Engineer: The target is 2-hydroxychromene-2-carboxylate isomerase from Acinetobacter: MKKIEFYFDLGSPYSYIGFHRIQDIAKQYQTAIIWKPILLGGVFKATGNSSPLTVPAKARYSMIDLKRWSELWNIPVKMNPYFPINTLNLMRLTTAIQLYQPENFLNVVTGLFTAMFCQPENLNDPEVFEQVLQKMGLDTDQIQGWLGDERVKEKLKLATEQAVERGVFGVPTCFVNDEMYWGIDHFHFVETALK

The starting design is an 86-residue minibinder: SIEAANQAYAAEIKAKGEAAVAATRKVDPEKANKIKSMLSLFYGLPPKDLKKFLKHNKDVFRELAKDSEEGRKILDEIYEVAAKLQ

A model of the two together, with the target as the first chain:
């Protein structure tokens, strides 16, 4: 079976758009998705790369570009007015769900991306974060245990290090047949590779 | 109309934001770029989201501009205008 490996961080609005679009592509080409949650901040530290948002012109362009992709693929996107949001615990939760409740992975990642970029919430606020988790049907005591779980922390750290070794320098990044495609603007090449 | 007033306030916030960045750049170009990058993400947002963003980041913007007296003064003016957004 063909597969798409999809690297993402919940803090990336392009990862949010890509998360939805890649599922449509995978359905169209009857392909499995292997989800690869990683820490974009760790990737930047290891590679010397930096967020394009540190360049004001790129930040301004990104707002235009996100709207274009939103309209093209009919994926609603809003910048979160509580930016910046620390996604470390969001990515640890995502990793824990992948380890301990894989059947719930898409529900949780969809809910977190929605709270980041569709129905924006202040996920830096612990009370708001807890309310979002409860709406997704998650046990907040269990989540607290997972966020402190050394196995979860180590898995996310290792996944991030392995992504860097593989050549990942940004998100979203896809691999198909071990070929790397960075950015949602290259998804038509992903589709070609799946034909 | 409320929409026309908000457009005028948002335009004023944008103009003052550029001035605050320029004032801060005279003292600390790196901090000025951080202010500019953050503001550039939010100038085109709906007025209430722009207001939320400015309110949420008030201490951050004040810290980034702290060494520029002119920049701090312009930031205070931005917050006066932002209070009028509906």
């Amino acid at each position: 079976m063909k597969k798409i490996e999809f690297y993402f961080d919940l803090g990336s609005p392009y990862s949010y758009i890509g998360f939805h679009r890649i599922q449509d592509i995978a359905k169209q080409y009857q392909t499995a998705i292997i989800w690869k949650p990683i820490l974009l901040g760790g990737v930047f530290k290891a590679t010397g790369n930096s967020s394009p948002l540190t360049v004001p012109a790129k930040a301004r362009y990104s707002m235009i570009d996100l709207k274009r992709w939103s309209e093209l693929w009919n994926i609603p996107v809003k910048m979160n007015p509580y930016f910046p949001i620390n996604t470390l615990n969001l990515m640890r939760l995502t990793t824990a769900i992948q380890l301990y409740q894989p059947e719930n992975f898409l529900n949780v990642v969809t809910g977190l991306f929605t709270a980041m970029f569709c129905q924006p919430e202040n996920l830096n606020d612990p009370e708001v974060f807890e309310q979002v988790l409860q709406k997704m049907g998650l046990d907040t005591d269990q989540i607290q245990g997972w966020l402190g779980d050394e196995r979860v922390k180590e898995k996310l750290k290792l996944a991030t290090e392995q992504a860097v070794e593989r050549g990942v320098f940004g998100v979203p990044t896809c691999f198909v047949n071990d070929e790397m495609y960075w950015g949602i603007d290259h998804f038509h090449f992903v589709e070609t590779a799946l034909k | 109309s409320i929409e026309a007033a908000n457009q005028a306030y948002a335009a004023e916030i944008k103009a003052k934001g550029e001035a605050a960045v320029a004032a801060t750049r005279k003292v600390d170009p790196e901090k000025a770029n951080k202010i500019k990058s953050m503001l550039s993400l939010f100038y085109g947002l709906p007025p209430k989201d722009l207001k939320k963003f400015l309110k949420h980041n008030k201490d951050v913007f004040r810290e980034l501009a702290k060494d520029s007296e002119e920049g701090r003064k312009i930031l205070d003016e931005i917050y006066e205008v932002a209070a009028k957004l509906q």

Where do they meet?

Analyst: Binder helix 2 lies against a helical stretch of the target that includes Leu53, Pro56, Arg60 and Met63. It also reaches the target loop from Met79 to Pro84, where binder helix 3 sits. All the structures and binding outcomes here are computed rather than measured.

Engineer: Binder Lys52, in helix 3, rests against target Pro81. Does K52I tend to improve or spoil predicted binding?

Analyst: It improves it greatly, making this the best design so far. Ile52 touches both Pro81 and Tyr82 of the target, although binder Ser40 loses contact with target Arg60. A compact hydrophobic side chain probably suits those two rings better than a flexible, charged one.

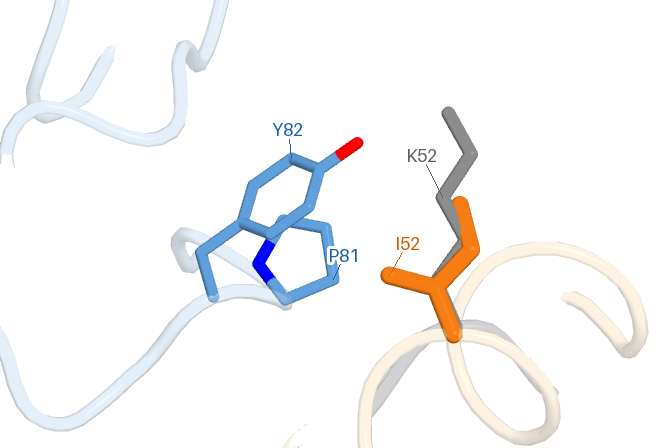
K52I beside target Pro81 and Tyr82, with the old side chain in gray, the new one in orange and target residues in blue. Only one of the repeated predictions is pictured each time, with dashes for its possible hydrogen bonds; the text counts only contacts that most of the models share.

Engineer: Binder Asn57, in helix 3, hydrogen-bonds to the backbone of target Phe83. Does N57V weaken the interaction?

Analyst: Yes, the modelled interaction weakens, so Asn57 stays. Valine only grazes target Phe83 and Pro84, and its side chain cannot form a hydrogen bond. That loss likely outweighs the restored contact between binder Ser40 and target Arg60.

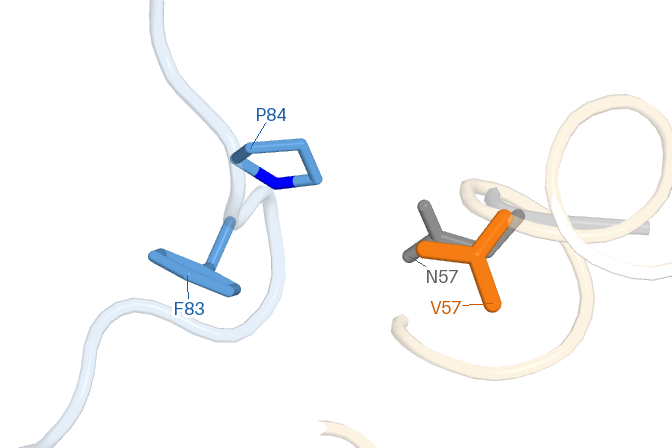
N57V with target Phe83 and Pro84.

Engineer: Binder Leu45, in a loop, lightly brushes target Met63 and Met79. Is the L45Q mutant a stronger or weaker binder than the best design so far?

Analyst: A stronger one in the prediction, so L45Q is carried forward with K52I. Gln45 keeps only a faint contact with target Met63, which doesn't explain the gain. A polar residue may simply suit this loop position better.

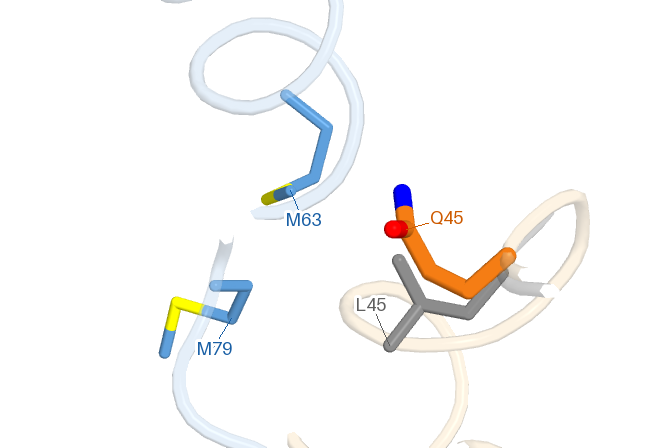
L45Q with target Met63 and Met79.

Engineer: In that design, Asn33 of binder helix 2 lies against target Pro56. Should N33M be considered a gain-of-binding mutation?

Analyst: No, predicted binding is about the same, and Asn33 is kept. Methionine meets the same proline, while binder Ser37 trades a hydrogen bond to the backbone of target Thr54 for simple packing there. The extra hydrophobic surface seems to add little.

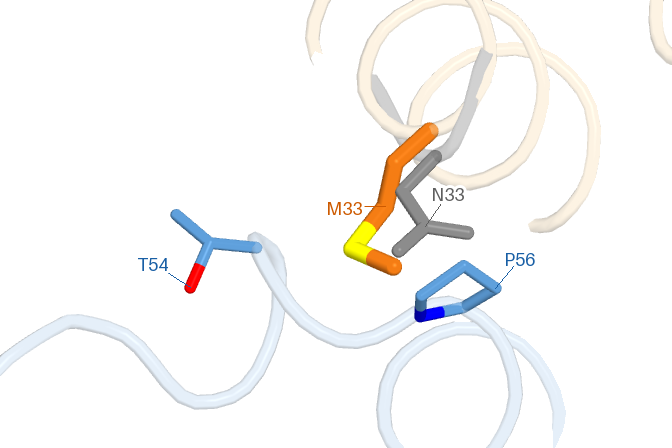
N33M with target Thr54 and Pro56.

Engineer: Binder Leu41, in helix 2, nestles among target Leu53, Ala59, Met63 and Phe83. Briefly, what does L41W do to binding?

Analyst: It is predicted to impair it, so Leu41 stays. Tryptophan still touches target Leu53 and Phe83 and adds a hydrogen bond to the Leu53 backbone, while binder Phe53 gains contact with target Pro81. But it loses target Ala59 and Met63, which suggests the large ring cannot settle where leucine fits.

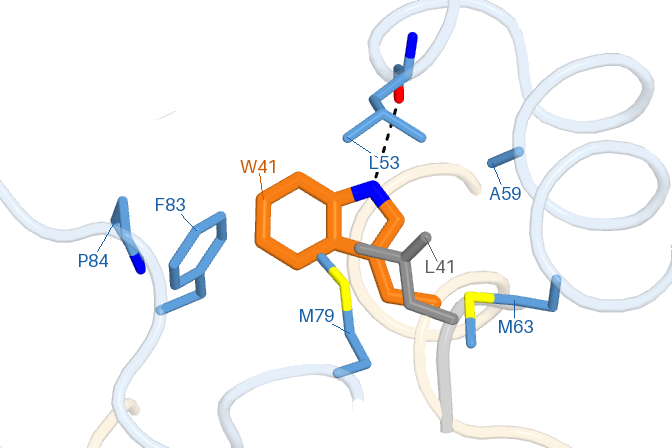
L41W among target Leu53, Ala59, Met63, Met79, Phe83 and Pro84.

Engineer: Binder Phe42, in helix 2, lies across target Met79, Asn80, Pro81 and Phe83. Is F42L expected to improve binding or spoil it?

Analyst: It is expected to spoil it, and the mutation is dropped. Leu42 makes no lasting contact with the target. Binder Leu41 also loses target Ala59 and Met63, and binder Asn33 loses target Pro56. New contacts from binder Ser37 to target Thr54 and binder Tyr43 to target Arg60 apparently don't compensate. Leucine probably lacks the reach and flat face to cover the loop.

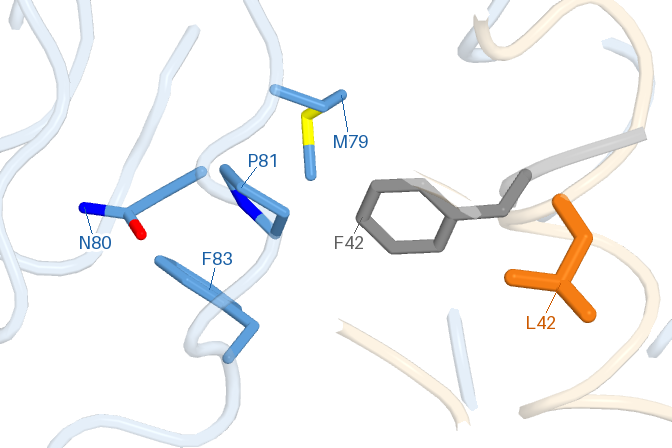
F42L with target Met79, Asn80, Pro81 and Phe83.

Engineer: Binder His56, in helix 3, leans on target Tyr82 and hydrogen-bonds to its backbone. Does H56E weaken the interaction?

Analyst: Yes, the predicted interaction is far weaker, so His56 stays. The mutant cannot be placed reliably on the target, leaving its contacts unknown. One possibility is that a negative charge is poorly tolerated near the loop's backbone carbonyls.

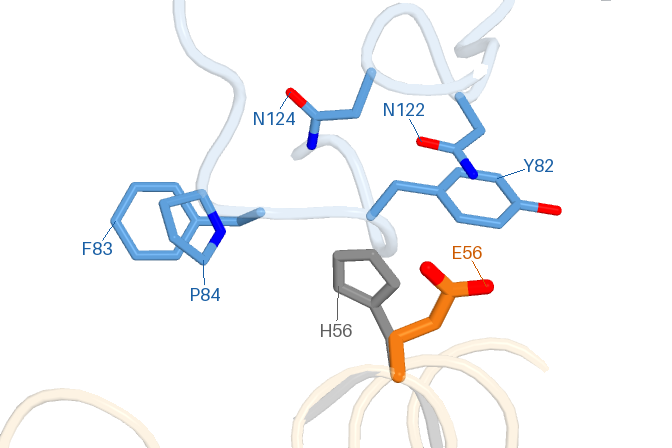
H56E laid onto the earlier design's pose, with target Tyr82, Phe83, Pro84, Asn122 and Asn124.

Engineer: H56L replaces that same histidine beside target Tyr82 with leucine. Is this mutant stronger or weaker than the best design so far?

Analyst: Much weaker, as modelled, and it is set aside. Leu56 still touches target Tyr82, but the hydrogen bond is gone and the binder sits differently. Leucine's branched shape may fit poorly against the loop, though this mutant alone cannot separate shape from hydrogen bonding.

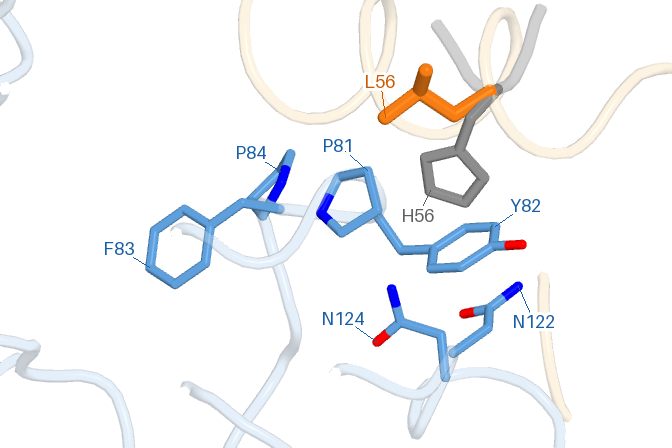
H56L with target Pro81 to Pro84, Asn122 and Asn124.

Engineer: Back to binder Phe42 and its contacts along the target loop. Does F42I count as a gain of binding?

Analyst: No, it brings a large predicted loss, so Phe42 remains. No dependable binding arrangement emerges. Isoleucine is hydrophobic, but it is shorter and branches close to the backbone, so it likely cannot span the surface the ring covers.

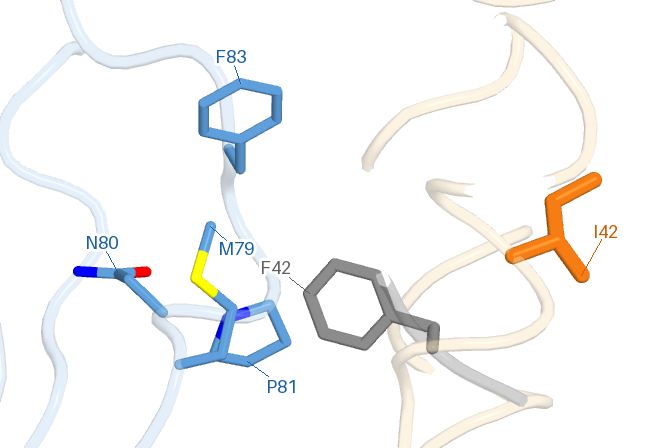
F42I laid onto the earlier design's pose, with target Met79, Asn80, Pro81 and Phe83.

Engineer: F42E puts glutamate in place of that same loop-contacting ring. In brief, its effect on binding?

Analyst: It severely impairs computed binding and is not kept. The binder's position is again uncertain. Glutamate presumably gives up the aromatic packing while bringing a charge to a largely nonpolar patch.

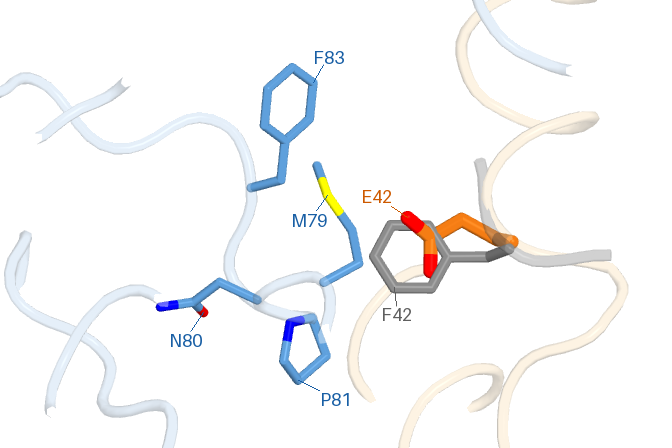
F42E laid onto the earlier design's pose, with target Met79, Asn80, Pro81 and Phe83.

Engineer: Binder Phe53, in helix 3, only skims target Pro81 and Phe83 in the best design so far. Does F53L tend to help or hurt binding?

Analyst: It is predicted to hurt it badly, so Phe53 stays. The mutant has no trustworthy placement, and such light contacts don't explain so large a loss. The ring may brace the binder's own helices or support neighbouring interface residues.

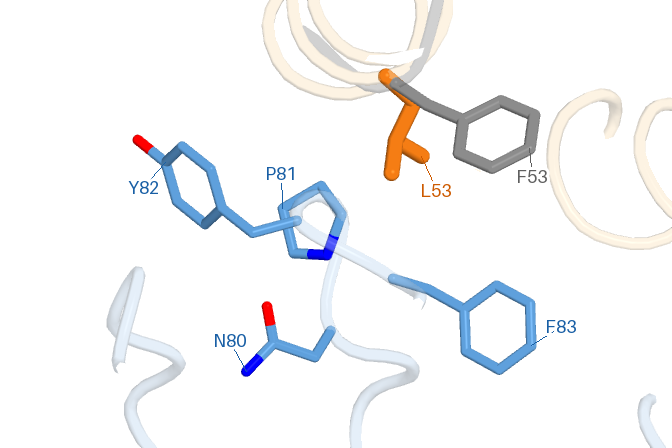
F53L laid onto the earlier design's pose, with target Asn80, Pro81, Tyr82 and Phe83.

Engineer: Binder Lys36, in helix 2, rests on target Pro56. Does K36D weaken the interaction?

Analyst: No, the modelled interaction tightens, and K36D joins K52I and L45Q in the best design so far. Asp36 keeps the proline contact and forms a salt bridge with target Arg60, which also gains a hydrogen bond from binder Ser40. Binder Ser37 loses its contact with target Pro56 and its bond to the Thr54 backbone, and binder Leu41 loses target Ala59. Swapping a positive charge for a negative one near the arginine likely more than pays for those losses.

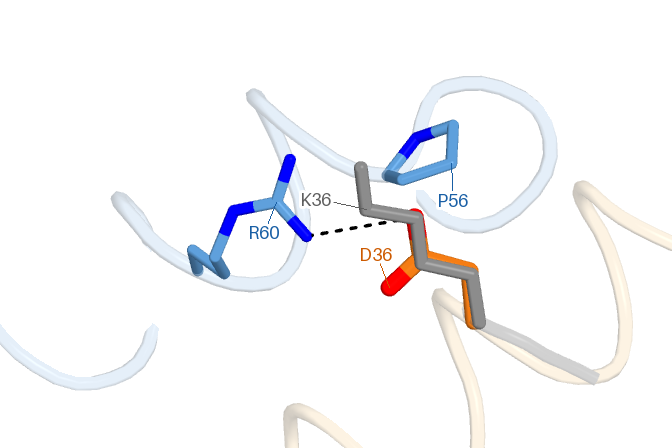
K36D with target Pro56 and Arg60.

Engineer: Binder Ser40, in helix 2, now both touches and hydrogen-bonds to target Arg60. Does S40Y make a stronger binder or a weaker one?

Analyst: A weaker one, by prediction, so Ser40 is retained. Tyrosine lies against the arginine without the hydrogen bond. Its hydroxyl probably sits too far from the helix to take over serine's role.

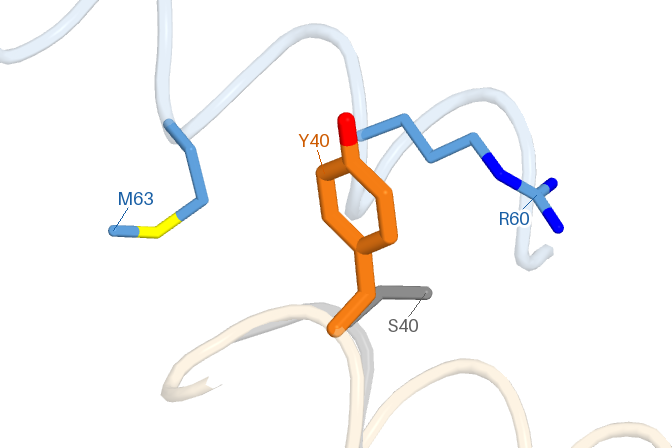
S40Y with target Arg60 and Met63.

Engineer: Binder Thr24, in helix 1, makes no consistent contact with the target. Is T24V a gain-of-binding mutation?

Analyst: No, it is neutral for predicted binding and is not carried forward. Valine doesn't engage the target either, and a similarly sized residue away from the interface plausibly changes little.

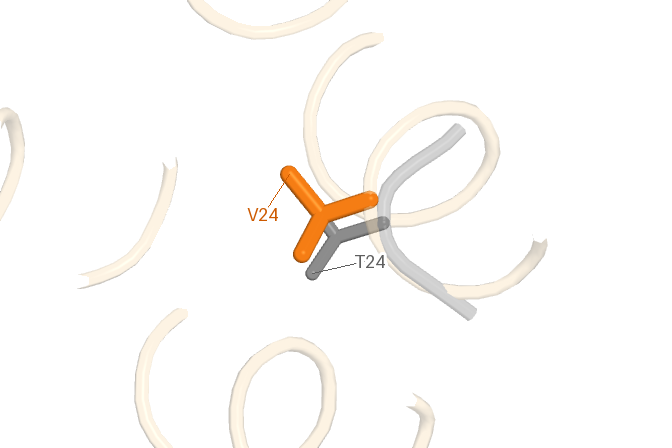
T24V, with no target residue close enough to be drawn.

Engineer: Binder His56 still contacts target Tyr82 and bonds to its backbone. Briefly, H56N and binding?

Analyst: Essentially no predicted effect, so histidine stays. Asn56 gives up the packing against target Tyr82 but hydrogen-bonds to the backbones of both Tyr82 and Phe83. The added polar contact may offset the lost ring contact.

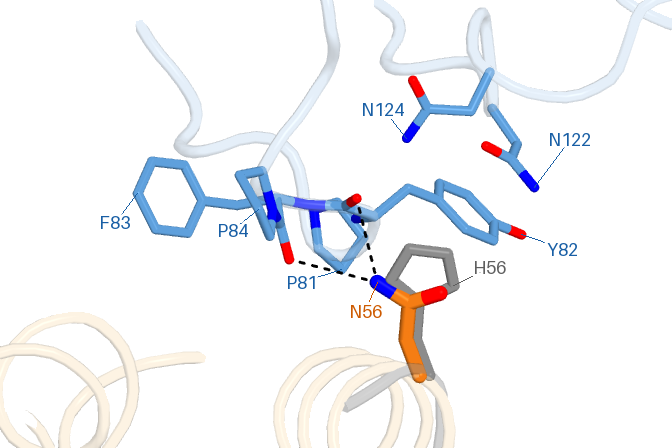
H56N with target Pro81 to Pro84, Asn122 and Asn124.

Engineer: And with methionine replacing that histidine against target Tyr82, does H56M tend to improve or spoil binding?

Analyst: It seems to do neither in the prediction, and His56 is kept. Met56 lies against target Tyr82 with no hydrogen bond, so that bond appears dispensable here. Flexible methionine may adapt where branched leucine and charged glutamate cannot. However, the asparagine and methionine mutants carry K36D and the other two don't, which could also contribute.

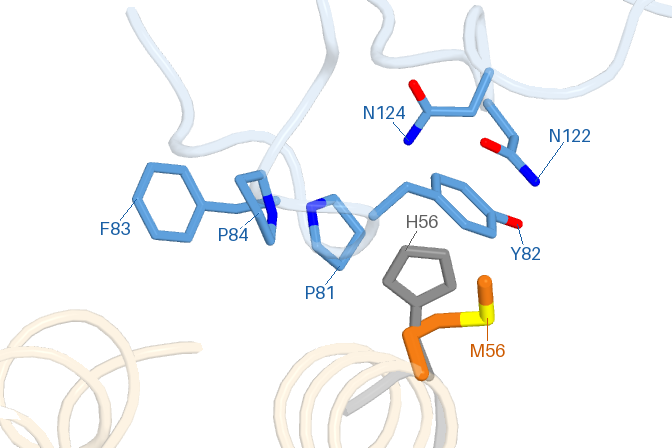
H56M with target Pro81 to Pro84, Asn122 and Asn124.

Engineer: Which design ranks highest overall?

Analyst: The one combining K36D, L45Q and K52I. Its interface is confidently modelled, and its predicted binding is far better than the starting design's.

Its sequence is: SIEAANQAYAAEIKAKGEAAVAATRKVDPEKANKIDSMLSLFYGQPPKDLKIFLKHNKDVFRELAKDSEEGRKILDEIYEVAAKLQ

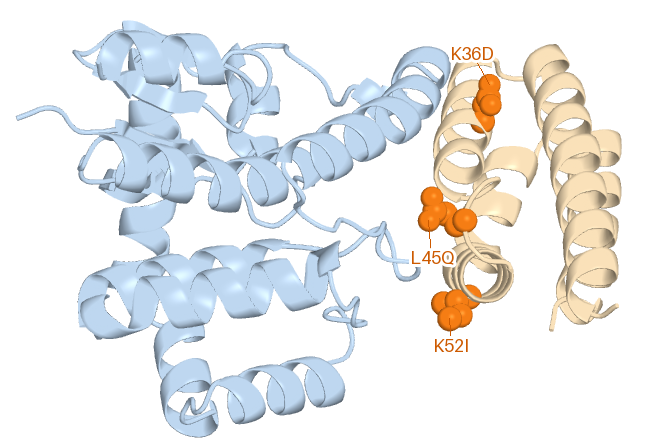
The whole final complex, with the target in pale blue, the binder in pale orange and the side chains that differ from the start as orange spheres.

Engineer: So what does this target want from a binder?

Analyst: The predictions favor well-fitted hydrophobic cover for the target loop around Pro81, Tyr82 and Phe83, supplied by binder Phe42, Ile52 and Phe53. Binder Leu41 links that loop to target Leu53 and Met63. Around this core, binder Asn57 and Ser37 hydrogen-bond to the backbones of target Phe83 and Leu53, respectively. Binder position 56 does about equally well with histidine, asparagine or methionine.

Near target Arg60, the predictions favor an acidic residue at binder position 36 and a small hydrogen-bonding one at 40. They also prefer glutamine to leucine at binder position 45, for unclear reasons. The binder changes they disfavor are removing the aromatic ring at 42 or 53, putting a bulky ring at 40 or 41, placing glutamate or leucine at 56, replacing Asn57 with valine, and returning to lysine at 36 or 52.